# Mutating a minibinder against a MoaD/ThiS family protein

The binder covered a surface of the target made of largely hydrophobic strands, bordered by loops, short helices and the C-terminal tail. The target was a MoaD/ThiS family protein from a Candidatus Bathyarchaeota archaeon, and the binder was a helical chain of 65 residues.

Target sequence: MVMKVKIKYGGLFSELTKKEGEELILDGESLNVSQLIAKLFNTYIDLAKFFENSPTKIFEYSMIFVNNKIVNPNEMSSTRLSGDDLVMFMPVVTGG

Starting binder: DLAEAIAALLLEAEEKGDPETLLEVMRKIAEIFQQSEDFDAEAFFELFEEVMRRVREALRRRRRQ

Folding the sequences together gives this model.
């Protein structure tokens, strides 16, 4: 079964990916939020570099939503994605 | 204007130098919004983007001076 997940990139995430959002096609497997982040790090070197390949670092600077539910850092491995889910990355970064 | 009010709160927190992180403030705001039966995360995303745009613009102005 093919599953499609939608992503929206806020602020810094849009800058590091050069996209406002995208759709990921997932073939036959359910992913959790931690695994999704790992795929994004493998795809976007600037994103991985900024966050030091650490999903935990993302949560230190960002809110992440799956549909209408915020995902806390201790839930990233237990939050599974389903077809047509929307994942939103909302960095709260003022920079320096 | 709601975006302006939230941006002002974030700028005040940043200016004081030691208060709660901006992330913690925004998490509390999101938690309050999620209590509403009408909560729409996409609408919140758009509000959040405008808030952060205003915050970043204000901080850039400080750094030019």
């Amino acid at each position: 079964m093919v599953m499609k997940v939608k992503i929206k990139y806020g602020g810094l995430f849009s800058e590091l990916t050069k996209k406002e959002g995208e759709e990921l096609i997932l073939d036959g497997e359910s992913l959790n939020v931690s695994q999704l982040i790992a795929k994004l790090f493998n795809t976007y070197i600037d994103l991985a570099k900024f966050f030091e390949n650490s999903p935990t670092k993302i949560f230190e600077y960002s809110m992440i939503f799956v549909n209408n539910k915020i995902v806390n850092p201790n839930e990233m491995s237990s939050t599974r994605l389903s077809g047509d889910d929307l994942v939103m990355f909302m960095p709260v970064v003022t920079g320096g | 204007d709601l975006a302006e009010a939230i941006a002002a709160l974030l700028l005040e927190a940043e200016e004081k130098g030691d208060p709660e992180t901006l992330l913690e403030v925004m998490r509390k705001i999101a938690e309050i919004f999620q209590q509403s039966e009408d909560f729409d995360a996409e609408a919140f995303f758009e509000l959040f983007e405008e808030v952060m745009r205003r915050v970043r613009e204000a901080l850039r102005r400080r750094r030019r001076q």

All structures and binding effects described here were computed, not measured. Each variant was made from the parent, the best design so far, and compared with it; its mutations were dropped unless it became the new parent. Mutated residues belong to the binder, and the partners they touch belong to the target.

## Alanine 30 to leucine, phenylalanine 39 to leucine, alanine 41 to lysine

Ala30 grazed target Met63 and Phe65, Phe39 lay against Phe65 and Asn68, and Ala41 touched Asn68 and hydrogen-bonded to it through its backbone. Predicted binding was much weaker, and no reliable complex emerged. Enlarging two alanines may have crowded this edge.

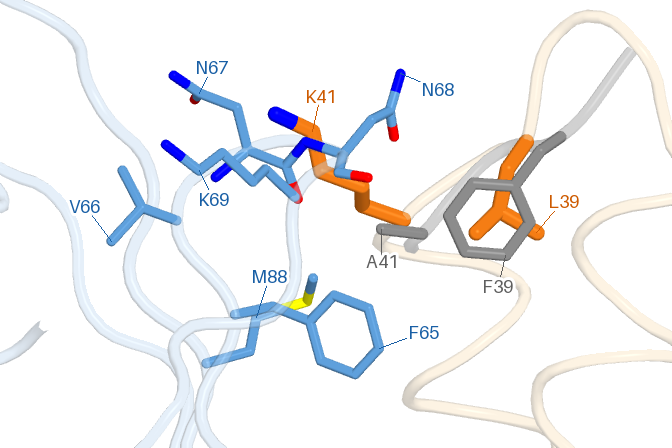
Alanine 41 to lysine and phenylalanine 39 to leucine, overlaid on the parent's pose near target Phe65 and Asn68, with old side chains gray, new ones orange and target residues blue. Here and below, any dashes link polar atoms that lie close in one sampled model; only those that persist from model to model count as bonds in the text.

## Phenylalanine 45 to leucine, glutamate 49 to tyrosine, arginine 63 to glutamine

Phe45 covered target Lys8, Tyr9, Gly10, Met88 and Met90. Glu49 touched Gly10 and hydrogen-bonded to the Gly11 backbone, while Arg63 brushed the tail. The combination was predicted to be very damaging. The binder could not be placed confidently, perhaps because leucine covered less surface than the ring.

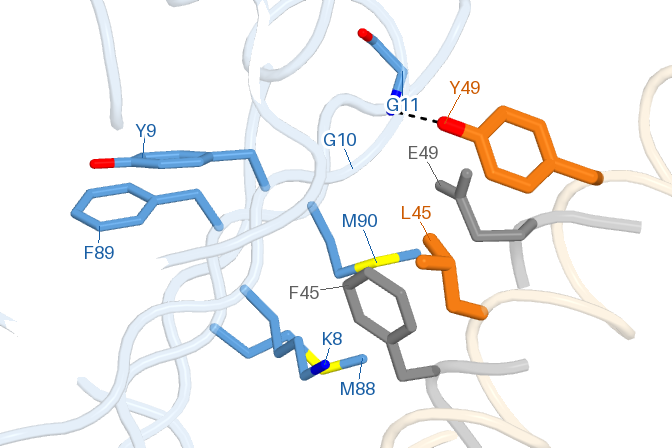
Phenylalanine 45 to leucine and glutamate 49 to tyrosine, near target Gly10, Gly11 and Met90.

## Leucine 23 to tryptophan, methionine 26 to leucine, phenylalanine 45 to leucine

Leu23 rested on target Glu60, Tyr61, Ser62 and Val92, Met26 on Met63 and Val92, and Phe45 between Lys8 and Met90. These mutations were predicted to impair binding severely, leaving the pose uncertain. Suspicion fell again on Leu45, although bulky Trp23 could also have interfered.

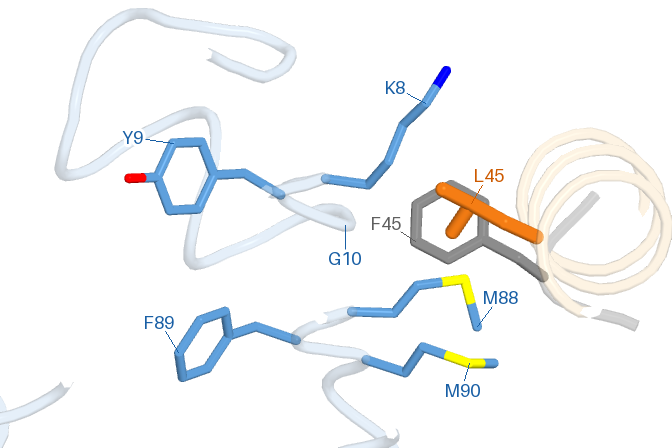
Phenylalanine 45 to leucine, near target Lys8, Met88 and Met90.

## Proline 19 to aspartate, lysine 28 to arginine, glutamine 34 to methionine

Gln34 hydrogen-bonded to the backbone of target Asn68; Pro19 and Lys28 had no steady partners. Predicted binding was stronger, and this variant became the parent. Met34 settled against Phe65 and Ile70, although binder Phe44 lost contact with Phe65. Asp19 and Arg28 made no steady contacts, so the likeliest gain was a flexible, nonpolar side chain meeting a hydrophobic patch.

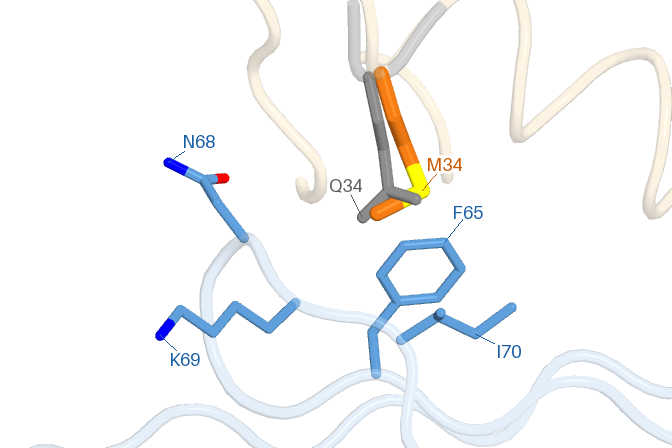
Glutamine 34 to methionine, near target Phe65, Asn68 and Ile70.

## Glutamate 14 to phenylalanine, glutamate 31 to arginine, methionine 52 to phenylalanine

Glu14 grazed target Thr94, Glu31 had no steady partner, and Met52 lay on Val92. Predicted binding fell sharply. Of the new residues, only Phe52 engaged the target, spanning Val92 to Thr94. Binder Leu23 lost Tyr61 and Ser62, and Phe48 lost Met63, suggesting that the ring disturbed nearby packing.

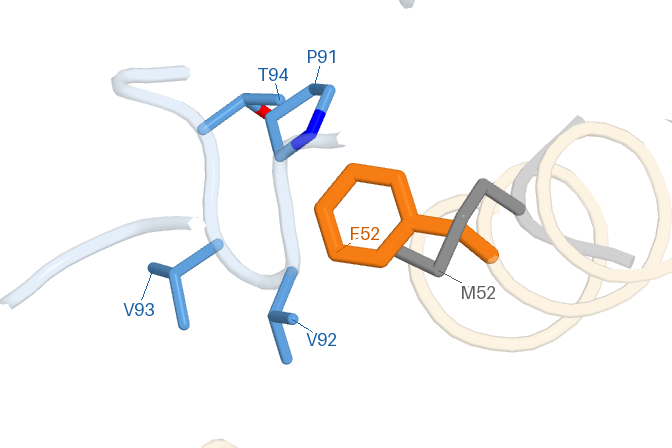
Methionine 52 to phenylalanine, near target Val92, Val93 and Thr94.

## Glutamate 14 to phenylalanine, leucine 23 to arginine, glutamate 31 to arginine

Glu14 brushed target Thr94, Leu23 lay against Glu60 to Ser62 and Val92, and Glu31 had no partner. This set was predicted to improve binding and became the parent. Arg23 kept Tyr61 and Val92 and hydrogen-bonded to the Glu60 backbone, plausibly because arginine combines a nonpolar stem with a hydrogen-donating tip. Phe14 and Arg31 only skimmed the target, while binder Asp19 gained a hydrogen bond to Thr94.

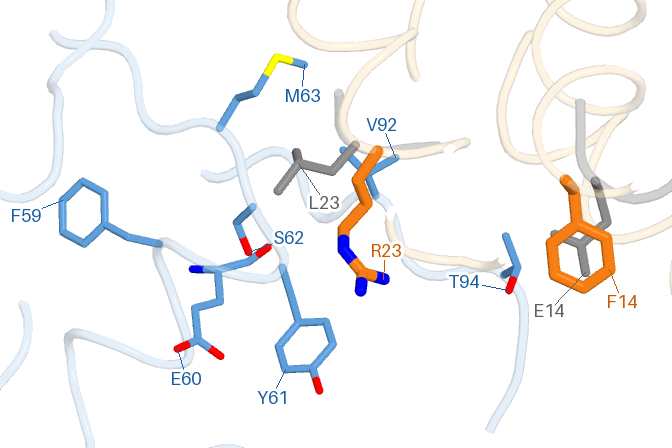
Leucine 23 to arginine and glutamate 14 to phenylalanine, near target Glu60, Tyr61 and Thr94.

## Lysine 16 to glycine, glutamate 46 to aspartate, methionine 52 to phenylalanine

Lys16 had no steady partner, Glu46 formed a salt bridge with target Lys8, and Met52 touched Val92. The variant's predicted binding was far weaker. Asp46 and Phe52 kept those partners, but binder Met34 and Phe39 lost Phe65. The ring may have shifted the binder, or glycine may have loosened its first helix.

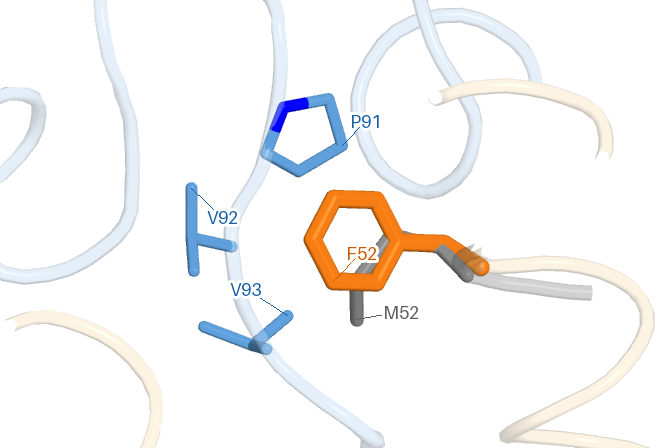
Methionine 52 to phenylalanine, beside target Pro91, Val92 and Val93.

## Glutamine 35 to lysine, methionine 52 to phenylalanine, arginine 60 to glutamate

Of these binder residues, only Met52 had a steady partner, target Val92. The mutations were predicted to be highly damaging. Phe52 reached Val92 and Val93, but binder Arg27 and Phe48 lost Met63. Its recurrence among different companions implicated Phe52, which probably fitted less well than flexible methionine.

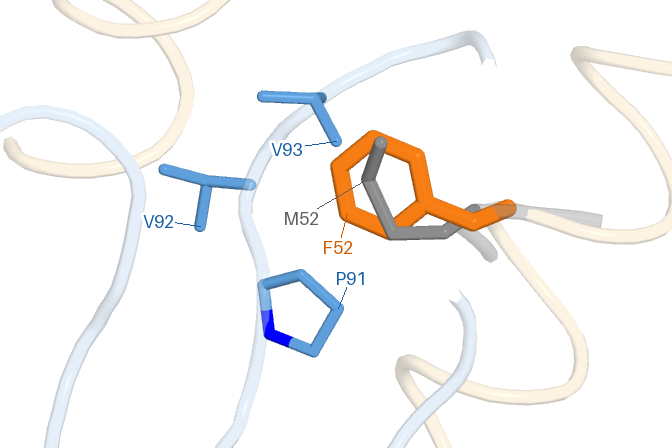
Methionine 52 to phenylalanine, with target Pro91 to Val93.

## Glutamate 42 to tyrosine, phenylalanine 48 to arginine, glutamate 49 to aspartate

Glu42 paired with target Lys8 and touched Leu86, Phe48 covered Met63 and Met90 to Val92, and Glu49 met Gly10 and Gly11. Predicted binding dropped steeply, with no dependable pose. Replacing a ring with a charge on a hydrophobic surface was a likely cost.

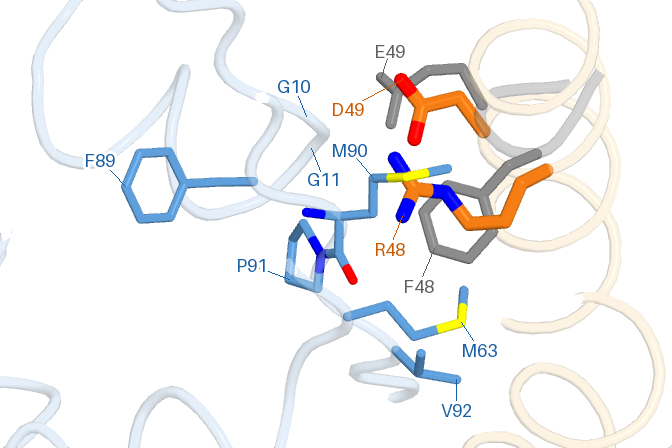
Phenylalanine 48 to arginine and glutamate 49 to aspartate, overlaid on the parent's pose near target Gly10, Met63 and Met90.

## Arginine 27 to asparagine, phenylalanine 48 to leucine, arginine 56 to lysine

Arg27 hydrogen-bonded to the backbone of target Phe59 and Glu60 and lay on Met63, which Phe48 also covered. Arg56 paired with Glu15, bonded to the Val93 backbone and touched Thr94. The changes were predicted to impair binding greatly. Asn27 only grazed Met63, Leu48 kept only Met90, and Lys56 kept only its salt bridge. Each smaller side chain apparently did just part of its predecessor's job.

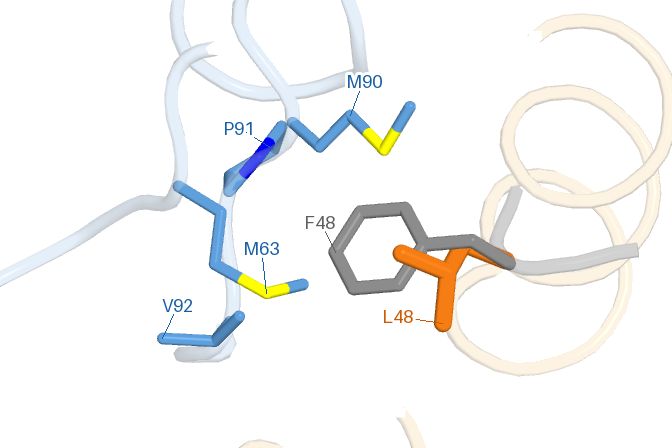
Phenylalanine 48 to leucine, near target Met63, Met90 and Val92.

## Glutamate 42 to tryptophan, glutamate 46 to aspartate, glutamate 49 to glutamine

Glu42 and Glu46 both formed salt bridges with target Lys8, and Glu49 bonded to the Gly11 backbone. Predicted binding was much weaker. Trp42 rested on Lys8 and Leu86, Asp46 lost contact, and Gln49 merely touched Gly10. Losing all three polar links probably outweighed any packing by tryptophan.

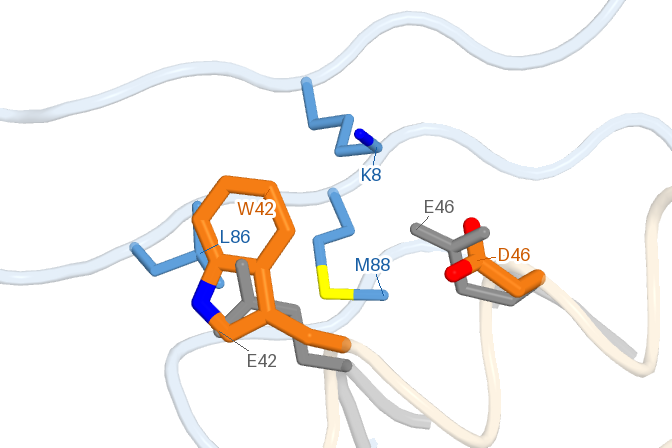
Glutamate 42 to tryptophan and glutamate 46 to aspartate, near target Lys8 and Leu86.

## Arginine 27 to methionine, glutamate 46 to glutamine, arginine 63 to alanine

Arg27 bonded to the backbone of target Phe59 and Glu60, Glu46 paired with Lys8, and Arg63 had no steady partner. The variant was predicted to bind more weakly. Met27 lay on Met63 and Ile70, and neutral Gln46 only brushed Lys8. Nonpolar contact seemingly did not repay the lost hydrogen bonds and salt bridge.

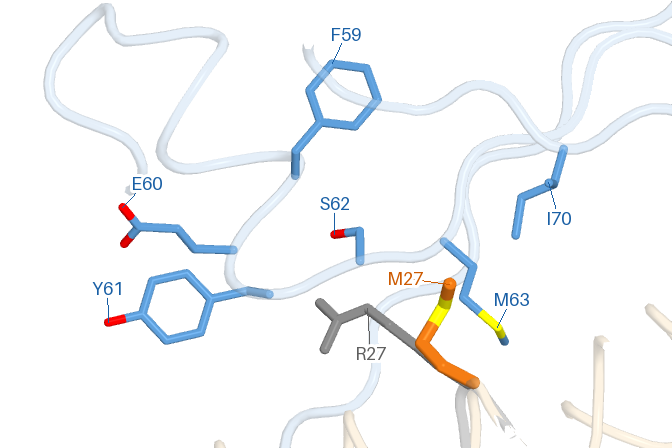
Arginine 27 to methionine, near target Phe59, Glu60, Met63 and Ile70.

## Alanine 7 to arginine, methionine 34 to glutamine, leucine 59 to alanine

Ala7 had no partner, Met34 touched target Phe65, Lys69 and Ile70, and Leu59 rested on Thr94. This combination was predicted to be severely damaging. Gln34 kept only Ile70, and neither Arg7 nor Ala59 engaged the target. Weakened packing at both ends of the interface was a plausible cause.

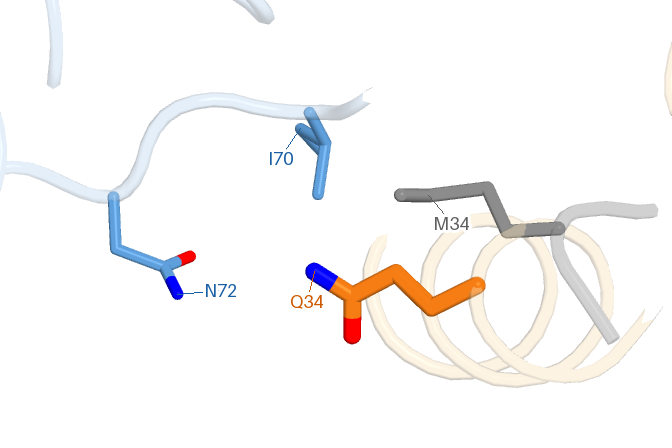
Methionine 34 to glutamine near target Ile70 and Asn72, with the parent overlaid on the variant's pose.

## Aspartate 40 to asparagine, phenylalanine 44 to tyrosine, arginine 56 to lysine

Asp40 grazed target Asn68, Phe44 lay on Phe65 and Met90, and Arg56 linked Glu15, Val93 and Thr94. Predicted binding was far weaker. Asn40 still grazed Asn68, Tyr44 lost Phe65, and Lys56 made only glancing contacts. The added hydroxyl may have suited the nonpolar site poorly, and lysine probably could not match arginine's branched hydrogen bonding.

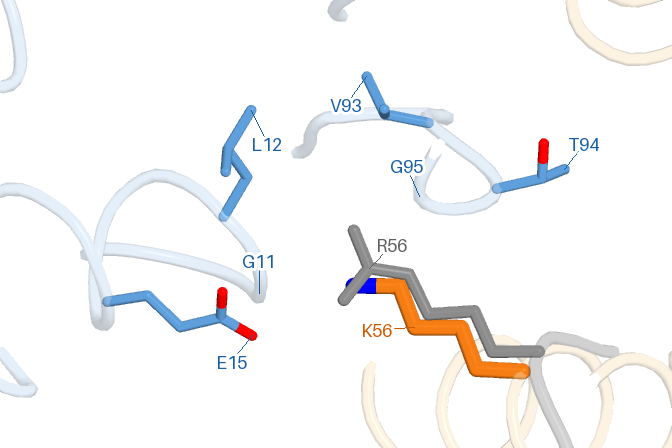
Arginine 56 to lysine, near target Glu15, Val93 and Thr94.

## Arginine 27 to leucine, methionine 52 to leucine, valine 55 to asparagine

Arg27 bonded to the backbone of target Phe59 and Glu60, Met52 touched Val92, and Val55 skimmed Thr94. These mutations were predicted to impair binding. Leu27 kept Met63, Leu52 kept Val92, and Asn55 made no steady contact. The missing arginine hydrogen bonds again offered a likely explanation.

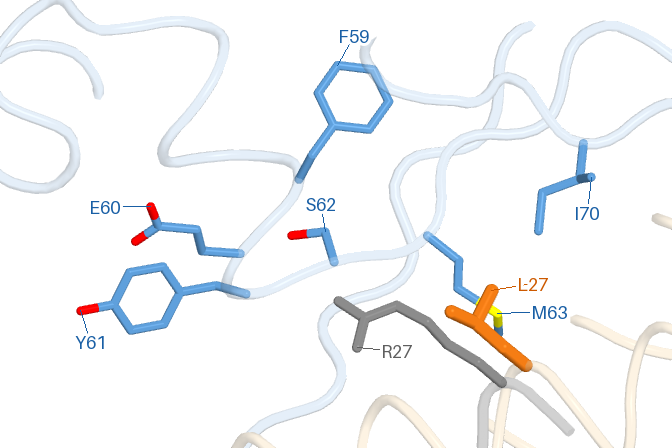
Arginine 27 to leucine, near target Phe59, Glu60 and Met63.

## Arginine 23 to glutamate, glutamate 42 to serine, phenylalanine 44 to tyrosine

Arg23 bonded to the backbone of target Glu60, Glu42 paired with Lys8, and Phe44 touched Phe65 and Met90. Predicted binding declined sharply, and no trustworthy complex formed. Glu23 may have been repelled by Glu60, while serine could not supply a salt bridge.

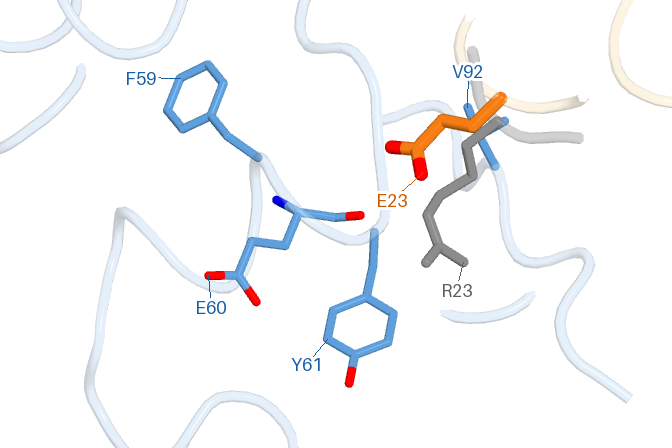
Arginine 23 to glutamate, near target Glu60, Tyr61 and Val92.

## Alanine 41 to methionine, phenylalanine 45 to isoleucine, arginine 56 to glutamine

Ala41 sat against target Phe65 and Asn68, Phe45 spanned Lys8 to Gly10, Met88 and Met90, and Arg56 paired with Glu15. The set was predicted to be very damaging, and the pose was unresolved. Crowding at position 41, a lost ring and a lost charge could each have contributed.

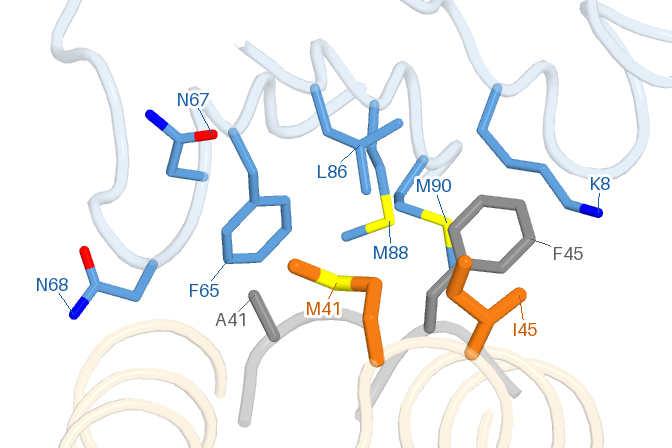
Phenylalanine 45 to isoleucine and alanine 41 to methionine, near target Phe65, Asn68 and Met88.

## Phenylalanine 45 to methionine, methionine 52 to tyrosine, leucine 59 to aspartate

Phe45 covered the target strands around Lys8 and Met90, Met52 touched Val92, and Leu59 touched Thr94. Predicted binding was far weaker, without a credible placement. Methionine may have been a poor substitute for the broad, flat ring, though the other two mutations also altered packing residues.

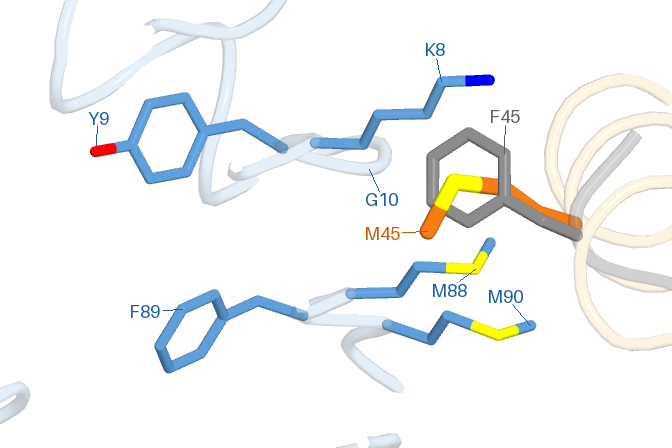
Phenylalanine 45 to methionine, near target Gly10, Met88 and Met90.

## What the target wants from a binder

The best design came from the sixth variant and carried Phe14, Asp19, Arg23, Arg28, Arg31 and Met34. Its predicted binding was much stronger than the starting binder's, and its interface was modelled with confidence.

Final binder: DLAEAIAALLLEAFEKGDDETLREVMRRIARIFMQSEDFDAEAFFELFEEVMRRVREALRRRRRQ

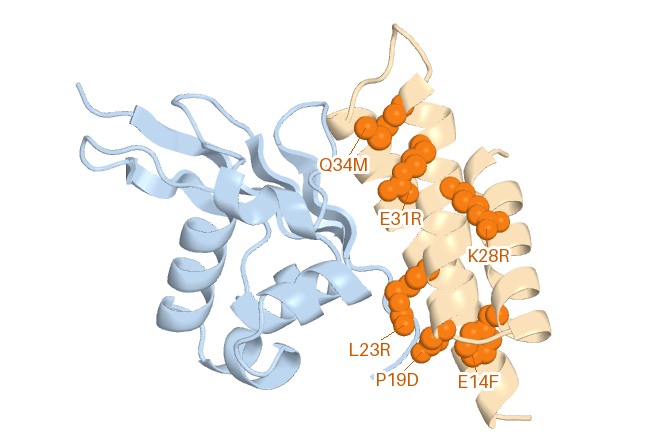
The final complex, with the target pale blue, the binder pale orange and side chains that differ from the start shown as orange spheres.

Because mutations always came in threes, preferences at single positions remained inferences. The predictions favored a hydrophobic center, with binder Phe44, Phe45 and Phe48 covering target Met63, Phe65, Met88 and Met90. They favored methionine at binder position 34, against Phe65 and Ile70, and at 52, against Val92, with a small alanine at 41.

Around that center, they favored long, charged side chains. Binder Arg23 and Arg27 bonded to the target backbone at Phe59 and Glu60, and Arg56 to Glu15 and Val93. Binder Glu42 and Glu46 paired with target Lys8, and Glu49 bonded to Gly11.

The predictions disfavored variants that replaced the central phenylalanines, put an aromatic ring at 52, enlarged Ala41, or shortened, neutralized or reversed these charged side chains.